Designing a minibinder against an ArsR/SmtB family transcription factor

The binder covers a surface of helices and adjoining strands, where nonpolar side chains lie among arginine, lysine and other polar residues. The target is an ArsR/SmtB family transcription factor from Corynebacterium, possibly just one domain of it.

Target sequence: MNADTKKQALSAELVDATVQTLGLLANETRLRLLWELRGRELTVNDLAERVDKPGPAVSQHLAKLRLAGLVESRREAQFIFYRNVNEHVERLVTDAVYNAEHLLYPEPAHHKYTGGQQ

Starting binder, 80 residues: SQEEMLALEEALLEAEEAYQVLKRKYSVSLQEGLDFLDEVAEEIERRGIEEIRGKTALLEEMLPEFTRRAIAEYRRRQGQ

Predicted structure:
């Protein structure tokens, strides 16, 4: 393998896994859930309040995120707490949001914050 | 209620654990697992969370068919 020429070519298996991961993020509720789990553990009820969705819907999305390996959970007494699996998941989400912010506000100082000056 | 939310979460966790077993045995895909979670969630919605808690066995009803589908698909990929 010529690593410098191929730049670590992506296998079909890795491409498929990456596309599946991105597909899980391509949902408003799941994106918001991962965003809220930055640096913290939360229950379904906590998350439901934060994303303004019914608890059952949040549970279903969390189950999908857990199945895909993006969140994990732990049982403590009568509660289940959810967290992002690792810093890679957290960075993936924040980078996607930051990129979108750039697309919406090409002049970060002029449109949103510093023109605000506002 | 909190009890209803816990019952829903436990049912979904049980479905996930069952998927992981079948994934190891029959190479069930992530999409097939996601579809199964949808089926479980739809059945819970149709029956109501309280009904499921009282029966304690929704997954015992749904898992045989999912398992049969997983085995059939595995055999199809093996050319059988």
């Amino acid at each position: 393998m010529n690593a410098d020429t191929k730049k670590q070519a992506l296998s079909a298996e890795l491409v498929d896994a990456t596309v599946q991961t991105l597909g899980l993020l391509a949902n408003e509720t799941r994106l918001r859930l991962l965003w809220e789990l930055r640096g913290r553990e939360l229950t379904v009820n906590d998350l439901a309040e934060r994303v303004d969705k019914p608890g059952p819907a949040v549970s279903q999305h969390l189950a999908k995120l857990r199945l895909a390996g993006l969140v994990e959970s732990r049982r403590e007494a009568q509660f289940i707490f959810y967290r992002n699996v690792n810093e890679h998941v957290e960075r993936l989400v924040t980078d996607a949001v930051y990129n979108a912010e750039h697309l919406l506000y090409p002049e970060p100082a002029h449109h949103k914050y510093t023109g605000g000056q506002q | 209620s909190q009890e209803e939310m816990l019952a829903l979460e436990e049912a979904l966790l049980e479905a996930e654990e069952a998927y992981q077993v079948l994934k190891r045995k029959y190479s069930v895909s992530l999409q097939e697992g996601l579809d199964f979670l949808d089926e479980v969630a739809e059945e819970i919605e149709r029956r109501g969370i309280e009904e499921i808690r009282g029966k304690t066995a929704l997954l015992e009803e749904m898992l045989p068919e999912f398992t049969r589908r997983a085995i059939a698909e595995y055999r199809r990929r093996q050319g059988q």

All structures and changes in binding here are computed predictions, not measurements. Each mutant is made from, and compared with, the best design so far, called the parent. Changes are always in the binder.

Problem. In binder helix 1, E9 rests against target V44 and I80 and hydrogen-bonds to Y82, while L13 meets target R66. What do E9->K and L13->M do?

Solution. The mutant is a poorer predicted binder. K9 only grazes target V44 and S59, and M13 brushes R66, R75 and I80. Losing the bond to Y82 may contribute, though the changes are not separated.

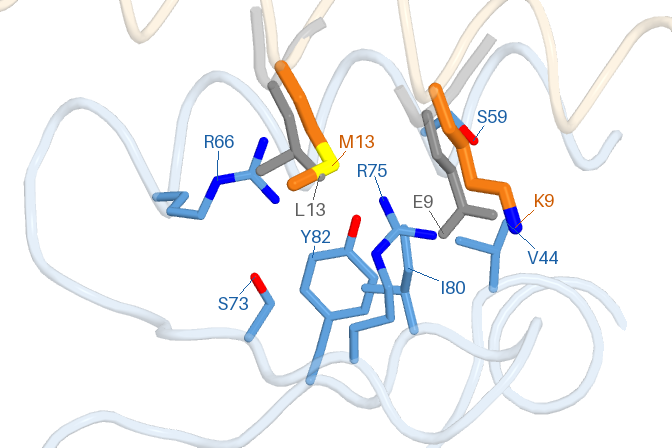
E9->K and L13->M near target V44, R66, I80 and Y82, with old side chains gray, new ones orange and target residues blue. The close-ups each come from a single predicted structure, whose polar contacts are dashed; the discussion ignores those that don't recur across predictions.

Problem. Binder E10 forms a salt bridge with target R75. What happens if E10->R accompanies E9->K?

Solution. The modelled interface deteriorates sharply. K9 keeps only target I80, R10 finds no lasting partner, and binder L13 loses R66. Reversing both charges probably suits this arginine-bearing surface badly.

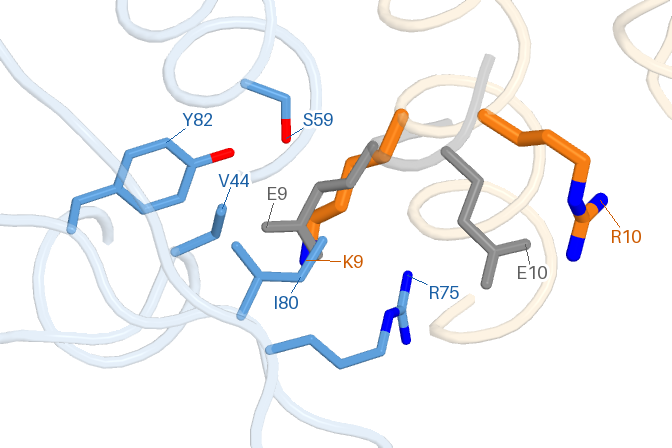
E9->K and E10->R near target V44, R75, I80 and Y82.

Problem. K55, in binder helix 3, has no persistent contact with the target. What is the effect of K55->Q?

Solution. The change is predicted to be harmless, and the parent stays. Q55 also lies away from the target, which likely explains the tolerance.

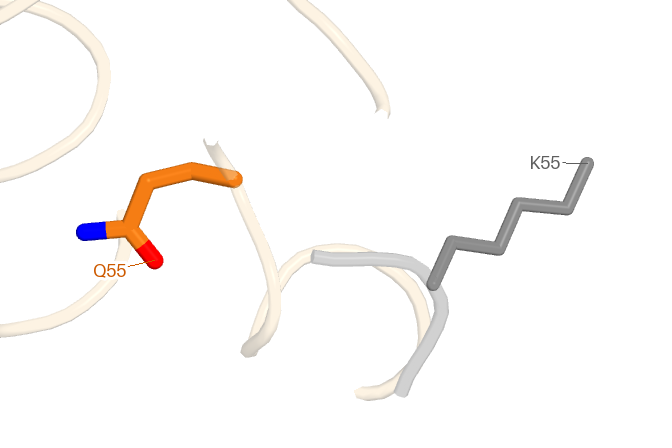
K55->Q, with the old binder laid onto the new pose and no target residue close enough to draw.

Problem. Early in binder helix 1, Q2 brushes target N45 and L6 brushes R75. How do Q2->Y and L6->Y fare?

Solution. The predicted effect is neutral, so neither is kept. Y2 lies against target N45, and Y6 against V44 and F79. Binder E9 now also packs against Y82, while M5 trades P56 for N45. The rings seem to rearrange the packing without net gain.

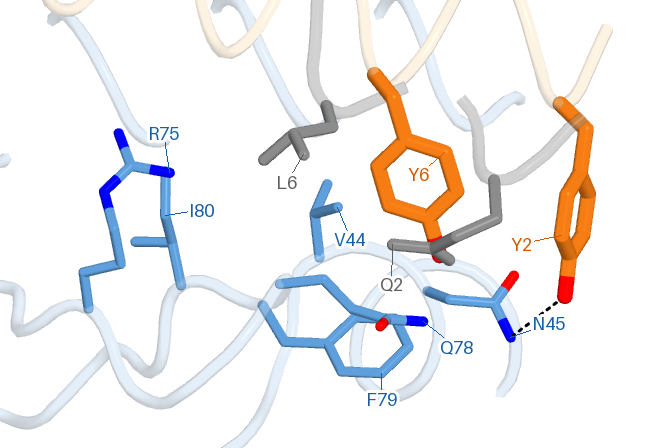
Q2->Y and L6->Y near target V44, N45, R75 and F79.

Problem. Binder Y19 leans on target L67, further along helix 1 from E9 and its bond to target Y82. What follows from E9->M with Y19->H?

Solution. This is a far poorer predicted binder. It cannot be placed reliably on the target, so there are no contacts to explain the result or divide the blame.

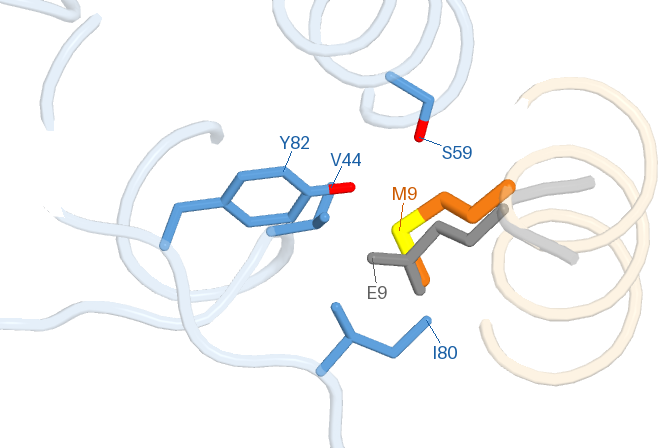
E9->M near target V44, I80 and Y82.

Problem. Binder E16 touches target L67 and forms a salt bridge with R66, which binder L13 also contacts. What do L13->M and E16->Q do?

Solution. The pair is predicted to be harmless but is not kept. M13 meets target R66 and I80, while Q16 lies against R66 and L67 without a salt bridge. That bridge appears dispensable, and the tolerance of M13 points to E9->K as the liability in the first mutant.

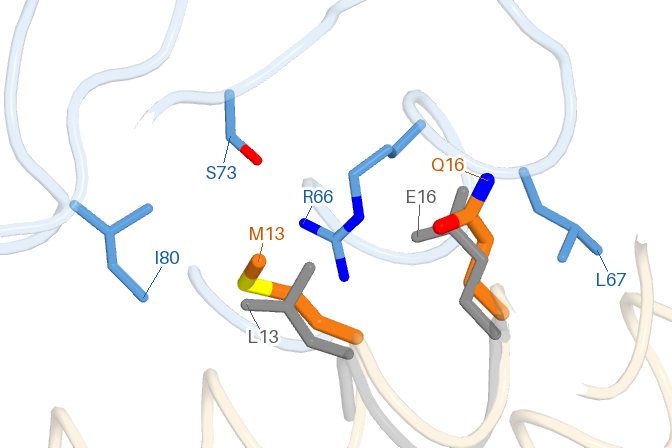
L13->M and E16->Q near target R66, L67 and I80.

Problem. A41, in binder helix 2, sits against target Q60, and binder E10 pairs with target R75. What comes of E10->L with A41->S?

Solution. The modelled interface improves, and this mutant becomes the parent. L10 lightly touches target R75 and I80, S41 stays against Q60, and binder I49 reaches P56. The R75 salt bridge seems expendable, but neither change can be credited alone.

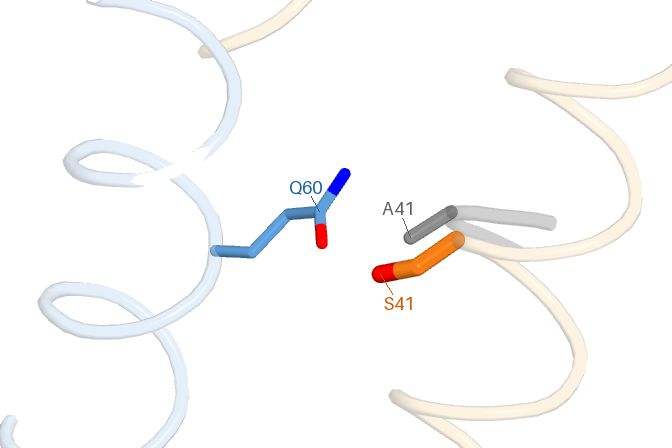
A41->S beside target Q60.

Problem. Binder K55 still sits clear of the target. What does K55->Q do in this parent?

Solution. Again the predicted effect is neutral, and the parent stands. Glutamine makes no lasting contact either, so this position seems to matter little.

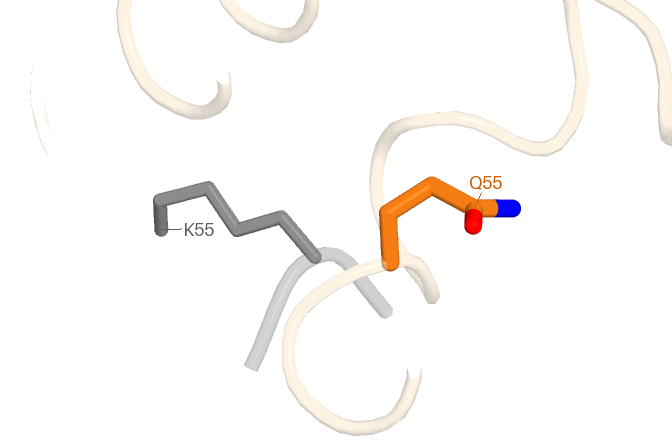
K55->Q, with no target residue near enough to draw.

Problem. Binder E16 now touches target A63 as well as R66 and L67, and binder Y19 rests on L67. How does E16->K with Y19->H fare?

Solution. The pair is predicted to be very harmful, and no dependable bound arrangement emerges. Lysine might repel target R66, but both mutants that lose their placement share Y19->H, casting suspicion on that change.

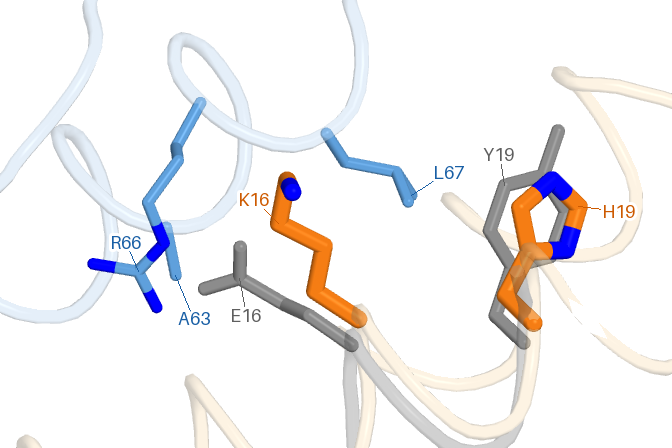
E16->K and Y19->H near target A63, R66 and L67.

Problem. Binder E14 makes no regular target contact, whereas E16 holds its salt bridge to target R66. What do E14->A and E16->G do?

Solution. The modelled interface is about as good as before, and the parent remains. A14 stays out of contact, G16 just grazes target L67, and binder I49 leaves P56. Position 16 apparently can do without a side chain.

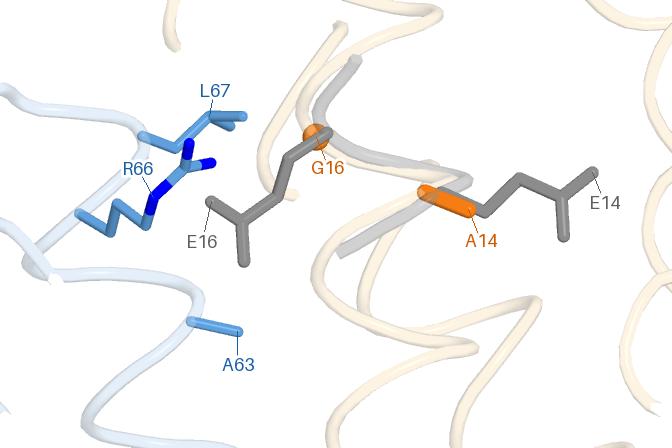
E14->A and E16->G near target A63, R66 and L67.

Problem. Binder L10 skims target R75 and I80, next to E9 with its bond to target Y82. What is the effect of E9->M and L10->Y?

Solution. The predicted effect is negative. M9 retains target V44 and I80 but cannot make the hydrogen bond, and Y10 settles against R75 and I80. Binder E16 loses A63, and I49 loses P56. Nonpolar packing at position 9 may not replace the polar bond, although the tyrosine could also be responsible.

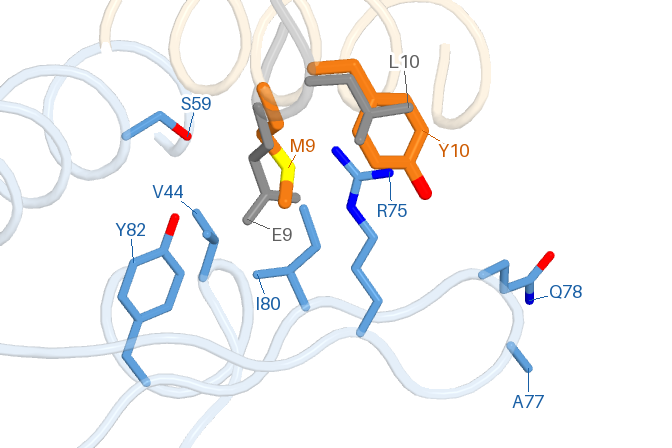
E9->M and L10->Y near target V44, R75, I80 and Y82.

Problem. Binder E16 contacts target A63, R66 and L67. What does E16->G do alone?

Solution. The mutant is a better predicted binder and becomes the parent. G16 has only glancing contact with target R66 and L67, but binder E17 takes over the R66 salt bridge and L13 gains I80, while I49 loses P56. Removing the side chain may let its neighbours settle better. The contacts do not explain why the same change brings no gain alongside E14->A.

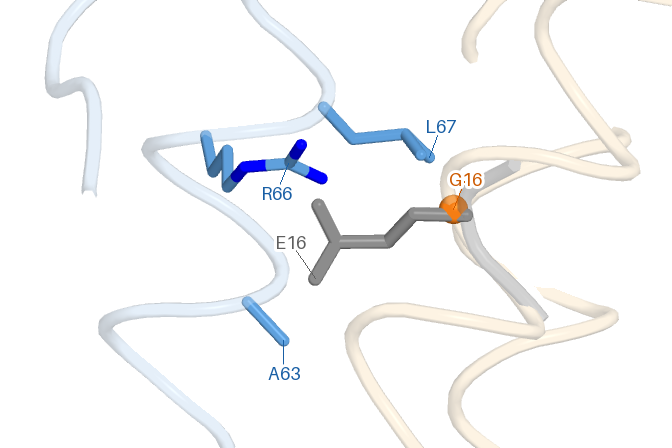
E16->G near target A63, R66 and L67.

Problem. Binder L12 lies across target S59, Q60 and A63, while E60 in binder helix 3 is clear of the target. What follows from L12->F and E60->Q?

Solution. The pair is predicted to be helpful, and both are carried forward. F12 covers the same target residues, and the binder's new Q60 makes no stable contact. Binder S41 gains a hydrogen bond to target Q60 and I52 reaches P56, while L8 loses S59, L13 loses I80 and E17 loses its salt bridge. The ring plausibly fills this patch better, but it is not tested alone.

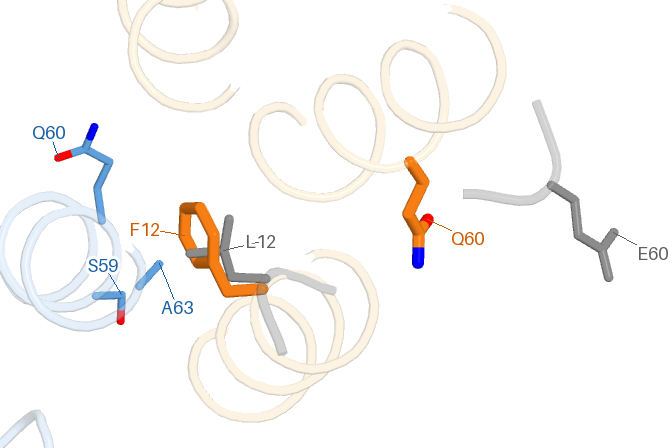
L12->F and E60->Q, with target S59, Q60 and A63.

Problem. L37, in binder helix 2, nestles against target A63, K64 and L67. What does L37->F do?

Solution. It is predicted to be harmless, with no gain, so leucine stays. F37 keeps those partners and adds a backbone hydrogen bond to target Q60. Either nonpolar side chain seems to cover the patch adequately.

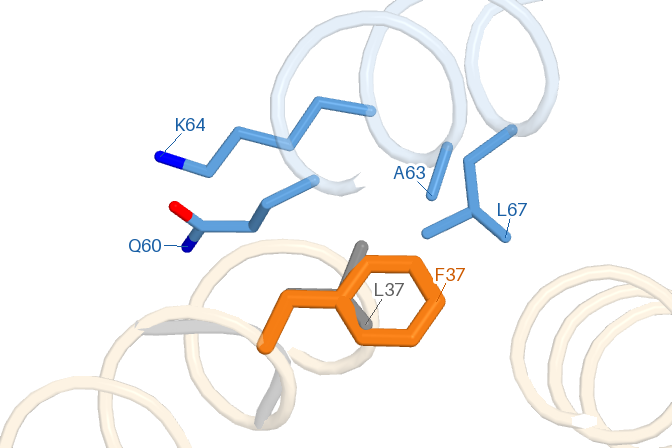
L37->F near target Q60, A63, K64 and L67.

Problem. Binder L13 rests on target R66, and Y19 on L67. How do L13->F and Y19->G fare?

Solution. The modelled interface deteriorates greatly. F13 still meets target R66 and binder E17 regains its salt bridge there, but G19 loses hold of L67. Uncovering that leucine is a likely cost, though F13 may share the blame.

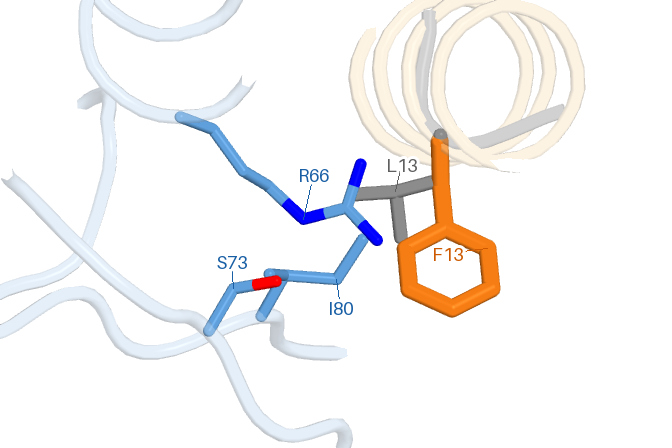
L13->F near target R66, S73 and I80.

Problem. Binder L10 now lies against target I80, which E9 also touches along with V44 and Y82. What do E9->V and L10->W do?

Solution. The predicted effect is strongly negative. V9 keeps target V44 and I80 without the Y82 bond, and W10 meets R75 and I80. Binder Q2 loses its hydrogen bonds to N45 and the Q78 backbone, and its contact with F79. Gains by binder L8 with S59, E17 with R66 and D38 with Q60 do not compensate. The missing glutamate and the bulky tryptophan may together unseat the start of helix 1.

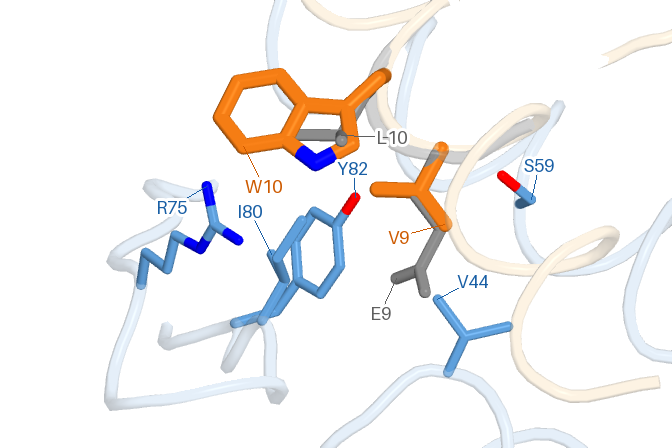
E9->V and L10->W near target V44, R75, I80 and Y82.

The best design carries E10->L, L12->F, E16->G, A41->S and E60->Q. It is a far better predicted binder than the start, with a confidently modelled interface.

Final sequence: SQEEMLALELAFLEAGEAYQVLKRKYSVSLQEGLDFLDEVSEEIERRGIEEIRGKTALLQEMLPEFTRRAIAEYRRRQGQ

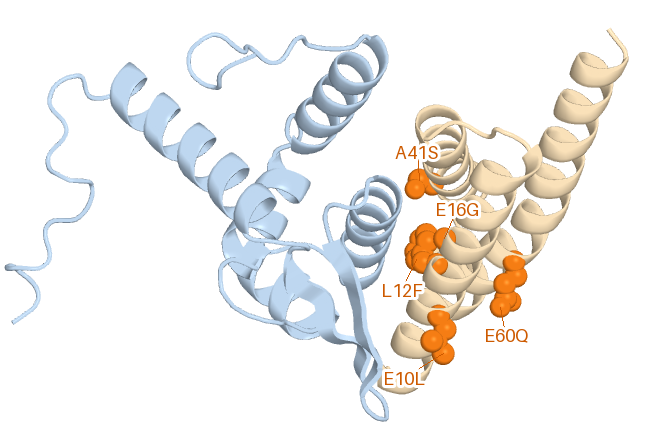
The final complex, with the target pale blue, the binder pale orange and side chains that differ from the start as orange spheres.

The predictions favor keeping binder E9, bonded to target Y82, and binder Y19, against target L67. Every mutant replacing either fares worse, although each also carries a second change. They favor glycine at binder position 16 and, as members of pairs, leucine at 10 beside target I80, phenylalanine at 12 over S59, Q60 and A63, and serine at 41 bonded to Q60.

The preferred model also covers target L67 with binder L30, L34 and L37, and target P56 with binder M5, L8 and I52. Binder D38 pairs with target K64, and binder Q2 bonds to target N45 and Q78. Of these positions, only 2 and 37 are varied, and aromatic rings there bring no predicted gain.

The predictions argue against losing the glutamate at 9 or the tyrosine at 19. Less certainly, they discourage positive charge at 10 or 16 and large rings at 10. The starting salt bridges to target R66 and R75 appear optional, and extra contacts alone do not ensure better predicted binding.